# Minibinder mutations against a Hyphomicrobiales copper-binding protein

The target is a copper-binding protein from a Hyphomicrobiales bacterium, possibly a single domain of it.

Target sequence: MNRTNAFCAGMFFSVAALTLAAPAYAHHSHANVVEETIELSGTVKEFEWTNPHSWITLDVVNNETGAHQEWLLEARAPAQLLRRGWQRDSLKPGDVVSVTLRPLRSGGPGGLVRLITFPDGSKLQDEQRAPDR

Starting binder: NPNIKFQVFIDSPDEVAFSIFKKLKDGNTLEIWINLHVEPDTQEILSYDLAVMILLPSGKSVIDPELAKEIKKAIKKIDTVEDLEKYLKELVQ

The predicted pose of the binder on its target:
Amino acid sequence: MNRTNAFCAGMFFSVAALTLAAPAYAHHSHANVVEETIELSGTVKEFEWTNPHSWITLDVVNNETGAHQEWLLEARAPAQLLRRGWQRDSLKPGDVVSVTLRPLRSGGPGGLVRLITFPDGSKLQDEQRAPDR
Amino acid sequence: NPNIKFQVFIDSPDEVAFSIFKKLKDGNTLEIWINLHVEPDTQEILSYDLAVMILLPSGKSVIDPELAKEIKKAIKKIDTVEDLEKYLKELVQ
């Protein structure tokens, strides 16, 4: 669960375990994602509430093949999410949601969250604000 | 001070964040989070995104707009990451 130090370890594949979870959990920077958003529907598998970034694991089913694919989605830090109306329990395993996100340039199953829409139409936003200075 | 947890996160050469938790006498917790976009060579602060929250024991939270306003005012006079760190450490004493 230590995604917060991904920069220090993100360029090293130190473990034989291949998964997208370990060495590829570098911060999803602006350089690593495309500008255009896509929309996915899926089931929340995990919502990791942690610094410096929160993470959502989403199970997405390919409607044509029935195949499952896990998507790892980056959200902002807990305090930033709290200010935007999120809470630690805003997403729970089993929640079915639609997510608008900026996907990875690599084409891998991940990206930066922009918006989450629930079946009742309620929404959680993780949009970028103009920064102060 | 066992009531204060101060952490620094370096996401990339141009992105730094400070995370501060301070346990308050009323049982609440003050959280200060600031994400900085910085010039890598000089550590000059180019822009920031600040959140100041009061965390209740229940897990609910509220914004602290007055402390946020105070910090924003102070940052206008602070040029570098190092100086911001010093300010924040003194602020939460």
């Amino acid at each position: 669960m230590n995604r917060t130090n991904a920069f220090c370890a993100g360029m090293f594949f130190s473990v034989a375990a291949l998964t997208l979870a370990a060495p590829a959990y570098a911060h999803h920077s602006h350089a690593n994602v495309v500008e255009e958003t896509i929309e996915l529907s899926g089931t929340v598998k995990e919502f990791e509430w942690t610094n410096p970034h929160s993470w959502i694991t989403l199970d997405v089913v390919n409607n044509e093949t029935g195949a499952h694919q896990e998507w790892l989605l980056e959200a902002r830090a807990p305090a930033q999410l709290l200010r935007r109306g999120w809470q630690r329990d805003s997403l729970k395993p089993g929640d079915v949601v639609s997510v608008t996100l900026r996907p990875l340039r690599s084409g891998g199953p991940g990206g930066l969250v922009r918006l989450i829409t629930f079946p009742d139409g309620s929404k959680l936003q993780d949009e970028q604000r103009a920064p102060d200075r | 001070n066992p009531n204060i947890k101060f952490q620094v996160f370096i996401d990339s050469p141009d992105e730094v964040a400070f995370s501060i938790f301070k346990k308050l006498k009323d049982g609440n917790t003050l959280e200060i989070w600031i994400n900085l976009h910085v010039e890598p060579d000089t550590q000059e602060i180019l822009s920031y995104d600040l959140a100041v929250m009061i965390l209740l024991p229940s897990g609910k939270s509220v914004i602290d707009p007055e402390l946020a306003k105070e910090i924003k005012k102070a940052i206008k006079k602070i040029d570098t990451v190092e100086d911001l760190e010093k300010y924040l450490k003194e602020l939460v004493q």

The site spans a target loop around N51, a helix around L82 and the tail ending at R133. The 93-residue binder meets it mainly with its strands.

All structures and binding effects here come from computation, not experiment. Each variant mutates the working design, the best binder so far, and is compared with it.

## 1. F9Y and P13D

Binder F9, on strand 1, packs against target N51 and P52, while loop residue P13 makes no lasting contact. As far as binding goes, the pair is predicted to be neutral and is not kept. The pose shifts, but Y9 keeps both partners and D13 finds none, suggesting room for a hydroxyl on the ring.

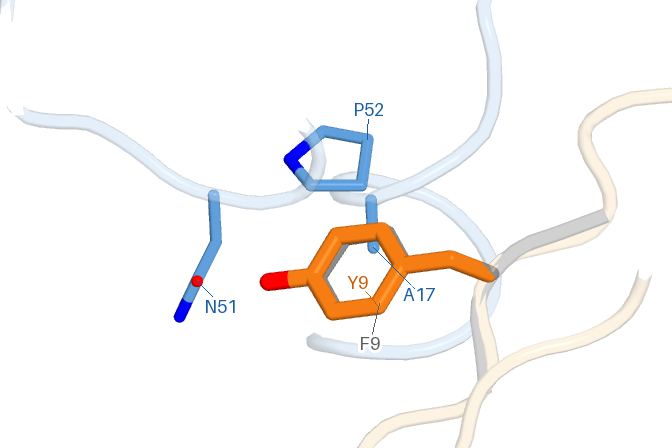
F9Y near target A17, N51 and P52, with the old binder overlaid on the new pose (old side chain gray, new orange, target blue). These views use one predicted model apiece and draw its polar contacts as dashes; the discussion ignores those that don't recur across predictions.

## 2. S19G and L55F

Binder S19 (strand 2) grazes target N51, and L55 (strand 4) grazes target L82. Predicted binding deteriorates sharply, with no reliable pose. Glycine may loosen the strand, or phenylalanine may crowd the target helix.

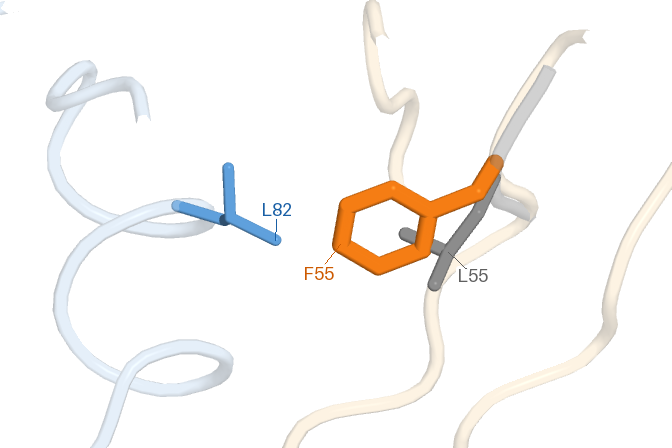
L55F beside target L82, overlaid on the earlier pose.

## 3. S19E and S61E

Binder S19 lies at the edge of target N51, and S61 (strand 5) rests against target L82. Predicted target engagement falls far below the working design's, and no convincing complex forms. Either new charge could be responsible.

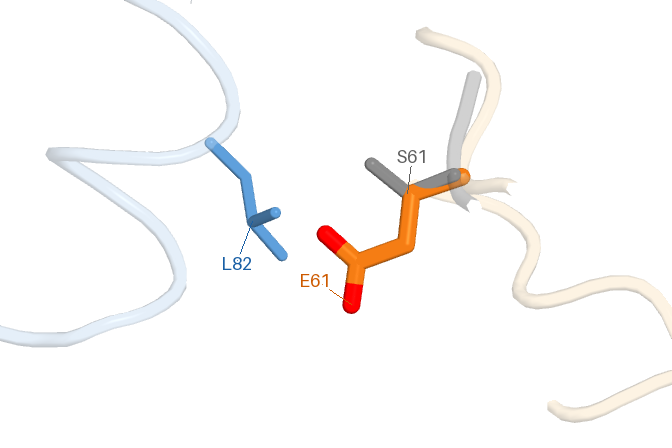
S61E beside target L82, overlaid on the earlier pose.

## 4. S19E

Here only the serine grazing target N51 changes. For binding, S19E is predicted to be beneficial, and it enters the working design.

E19 hydrogen-bonds to target N51, plausibly because it reaches farther. The pose shifts: binder E31 forms a salt bridge with target R88, binder W33 trades target N51 and P52 for W49 and P78, and binder F9 loses target P52. The result also points to S61E as the liability in variant 3, perhaps from placing a carboxylate against leucine.

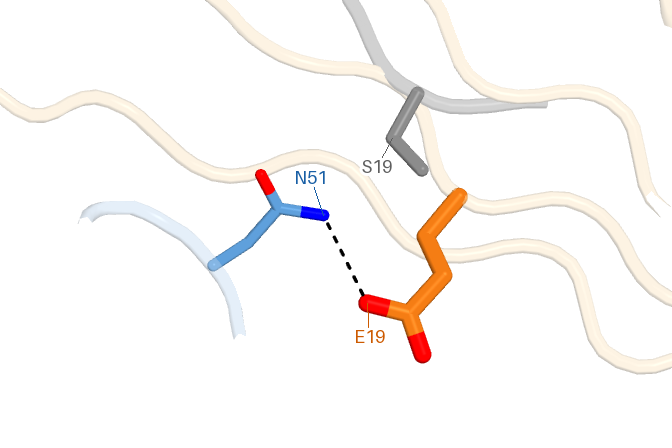
S19E beside target N51.

## 5. D49A and I75Y

Binder D49 (strand 4) packs against target A79, Q80 and R83, forming a salt bridge with the arginine. Binder I75 (helix 1) hydrogen-bonds through its backbone to target R133. Predicted binding worsens greatly, leaving no dependable pose. Alanine cannot make the salt bridge, though tyrosine might also disturb the binder's helix.

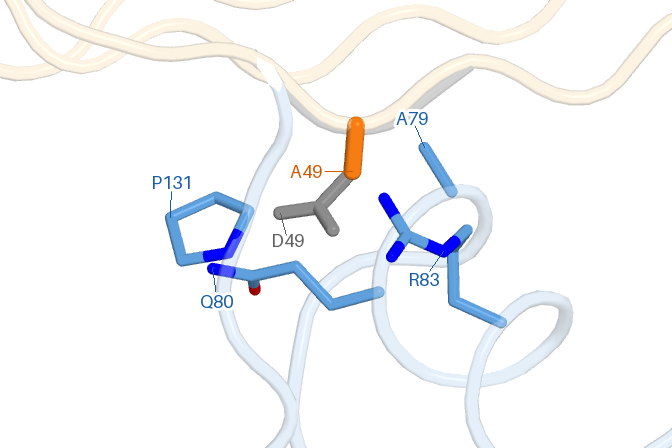
D49A near target A79, Q80, R83 and P131, overlaid on the earlier pose.

## 6. F9W and L46V

Binder F9 packs against target N51, and L46 (strand 4) brushes target R133. Modelled engagement is reduced relative to the working design. Both replacements keep those contacts in a shifted pose, so the contacts do not explain the loss.

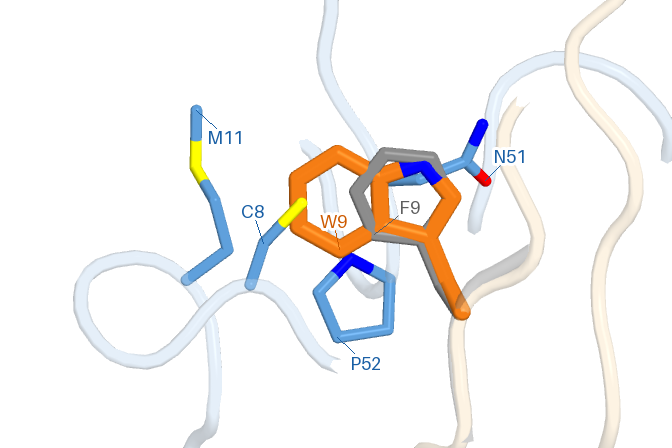
F9W near target C8, M11, N51 and P52, with the old binder overlaid on the new pose.

## 7. F18E and Y48E

Binder F18 (strand 2) has no regular target partner. Binder Y48 (strand 4) pairs backbone to backbone with target D132 and packs against D132 and R133. The mutations are predicted to be highly detrimental to binding, with no credible pose. E48 could repel target D132, and losing either ring could destabilize the binder.

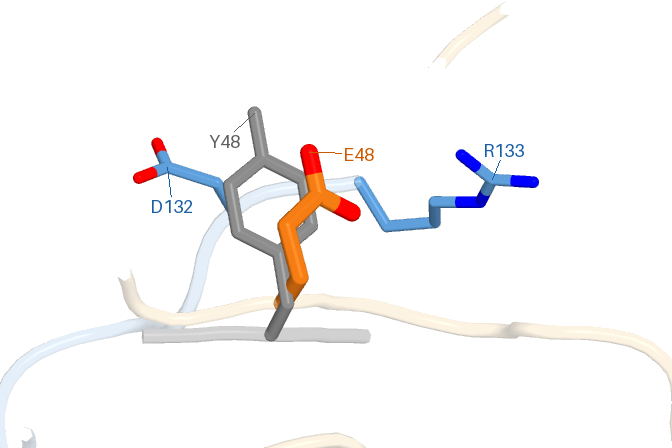
Y48E near target D132 and R133, overlaid on the earlier pose.

## 8. F9L and I45F

Binder F9 lies against target N51. Loop residue I45 packs against target R133 and hydrogen-bonds to it through the backbone. Predicted binding drops steeply, and the binder has no clear placement. Leucine may lack a useful flat face, or phenylalanine may obstruct the target's tail.

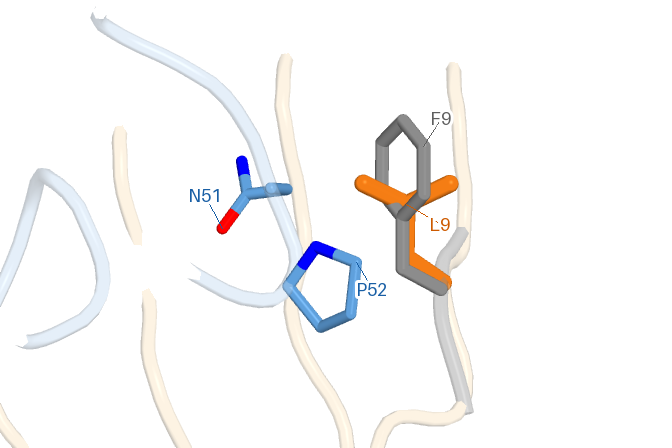
F9L near target N51 and P52, overlaid on the earlier pose.

## 9. M53E and D64Y

Binder M53 (strand 4) packs against target L82, while loop residue D64 has no persistent contact. Computed engagement improves, and both mutations carry forward.

E53 still packs against target L82, adding a hydrogen bond to W49 and a salt bridge with R88. Glutamate seems suited here, with a hydrocarbon stem for the leucine and a charged tip for polar partners. Y64 gains no steady contact, but neither mutation is tested alone.

As the pose shifts, binder F9 regains target P52, and binder A17 and the F18 backbone engage target N51. Binder E19 loses its earlier bond to N51, and W33 leaves target A79 and L82.

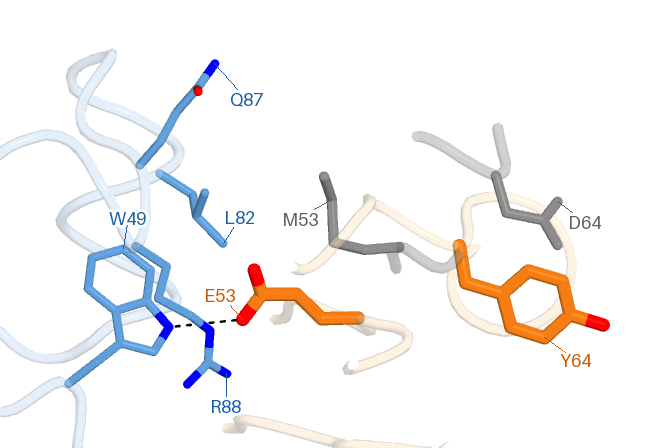
M53E and D64Y, shown with target W49, L82, Q87 and R88.

## 10. F9H and D49F

Binder F9 covers target N51 and P52, and D49 contacts target A79 and Q80 while salt-bridging R83. For binding, the pair is predicted to be strongly detrimental.

In a shifted pose, H9 only skims target N51, and F49 lies against target R83, R129 and P131. The new packing apparently cannot offset the lost salt bridge and weaker loop contact.

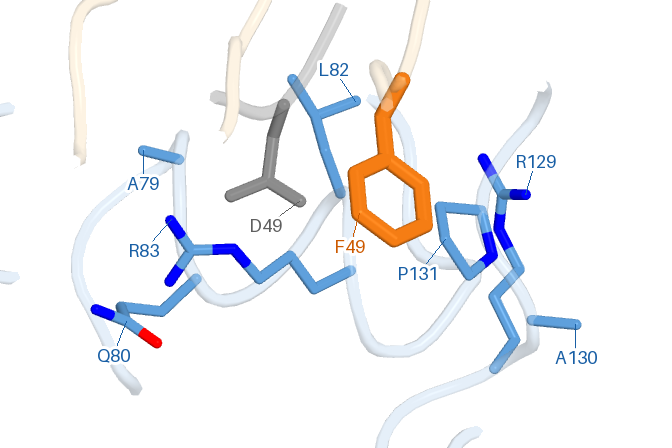
D49F near target A79, Q80, L82, R83, R129, A130 and P131.

## 11. E15N and E19S

On strand 2, binder E15 grazes target H28, while E19 now hydrogen-bonds to target T50 and the N51 backbone. Predicted binding deteriorates severely, without a trustworthy pose. Each mutation removes a charge and shortens a side chain, so either could matter.

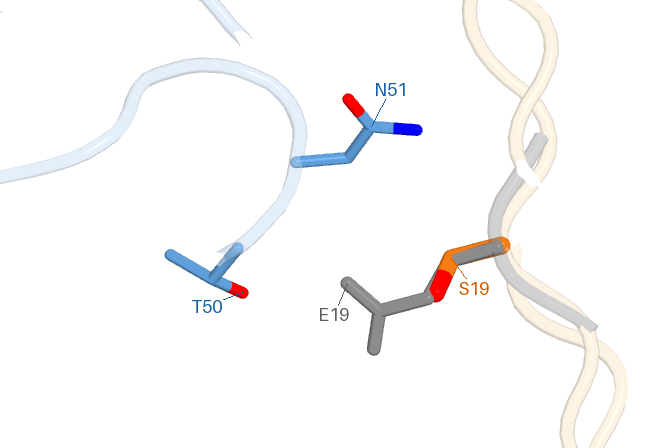
E19S near target T50 and N51, overlaid on the earlier pose.

## 12. E15T and A17F

Binder E15 has only its faint contact with target H28, and A17 (strand 2) packs against target N51 and P52. Modelled engagement is greatly reduced, with no settled pose. Phenylalanine may not fit alanine's space, although losing E15 could also be the cause.

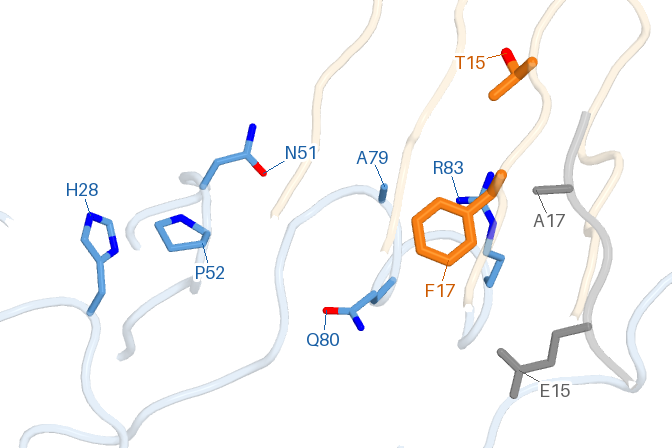
A17F and E15T, shown with target H28, N51, P52, A79, Q80 and R83.

## 13. E15A and K76Y

Binder E15 brushes target H28, and K76 (helix 1) brushes target R133. The predicted effect on binding is very harmful, and no reliable complex emerges. Such light contacts hardly explain it. Every E15 replacement so far accompanies a large loss, suggesting that its charge matters, but each has a companion mutation.

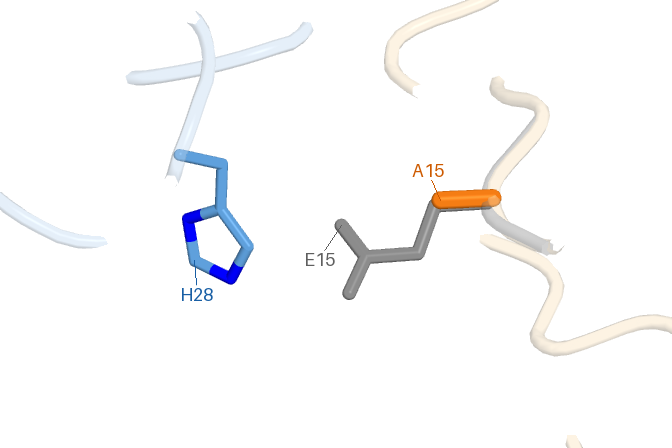
E15A beside target H28, overlaid on the earlier pose.

## 14. N35Q and L46F

Binder N35 (strand 3) hydrogen-bonds to target N51 and packs against Q80, while L46 skims target R133. Predicted binding declines drastically, leaving the pose uncertain. Glutamine's extra length may misplace the amide, or phenylalanine may disrupt packing near the tail.

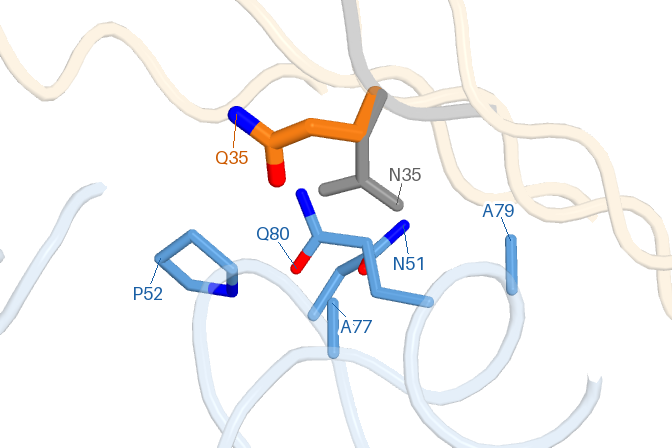
N35Q near target N51, P52, A77, A79 and Q80, overlaid on the earlier pose.

## 15. E19S and L56K

Binder E19 bonds to target T50 and the N51 backbone, whereas L56 (strand 4) has no sustained contact. Predicted engagement improves, and this becomes the working design.

S19 hydrogen-bonds to target N51, so serine appears long enough in this pose. K56 has no steady partner, and the contacts leave the gain unexplained. E15N now looks the likelier problem in variant 11, unless L56K compensates for E19S here.

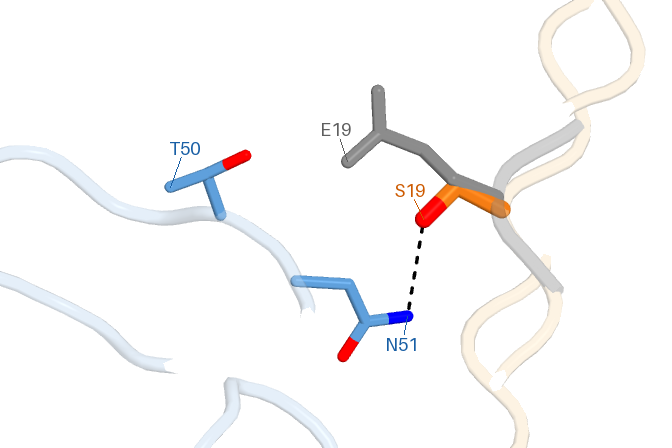
E19S near target T50 and N51.

## 16. P13A and E53Y

Binder P13 has no stable target contact, while E53 engages target W49, L82 and R88. As for binding, the pair is predicted to be very detrimental.

A13 gains no partner, and Y53 only grazes those three residues. The pose shifts, separating binder S61 from target R88 and binder I63 from target L82. Losing the carboxylate's bonds is the likeliest cause, though P13A is not isolated.

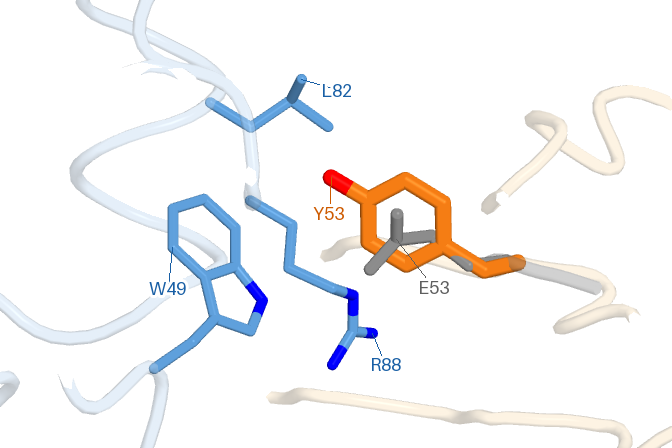
E53Y near target W49, L82 and R88, with the old binder overlaid on the new pose.

## The resulting design

Variant 15 is the best overall, with a confidently modelled interface and far better predicted binding than the start. It carries M53E, L56K and D64Y, with position 19 back to serine.

Final binder: NPNIKFQVFIDSPDEVAFSIFKKLKDGNTLEIWINLHVEPDTQEILSYDLAVEILKPSGKSVIYPELAKEIKKAIKKIDTVEDLEKYLKELVQ

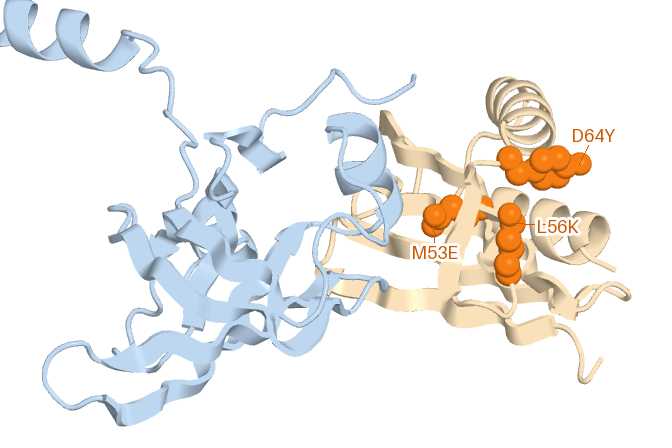
The final complex, with the target pale blue, the binder pale orange and side chains differing from the start as orange spheres.

## What this target wants

The predictions favor acidic side chains facing the target's arginines: binder D49 for R83, and E31 and E53 for R88. Binder W33 supplies a broad aromatic surface between the target's loop and helix.

At target N51 and P52, they favor phenylalanine or tyrosine at binder position 9, a small residue at 17, and hydrogen bonding from N35 and position 19, where serine or glutamate can serve depending on context. The target's tail is held by the backbones of binder I45, Y48, I75 and I78, and by a salt bridge from binder K72 to target D132.

The predictions disfavor glutamate at binder position 61. More tentatively, since the evidence comes from paired mutations, avoid removing the acids at 15, 49 and 53, adding one at 48, or introducing aromatic bulk at 17, 45, 46, 55, 75 or 76.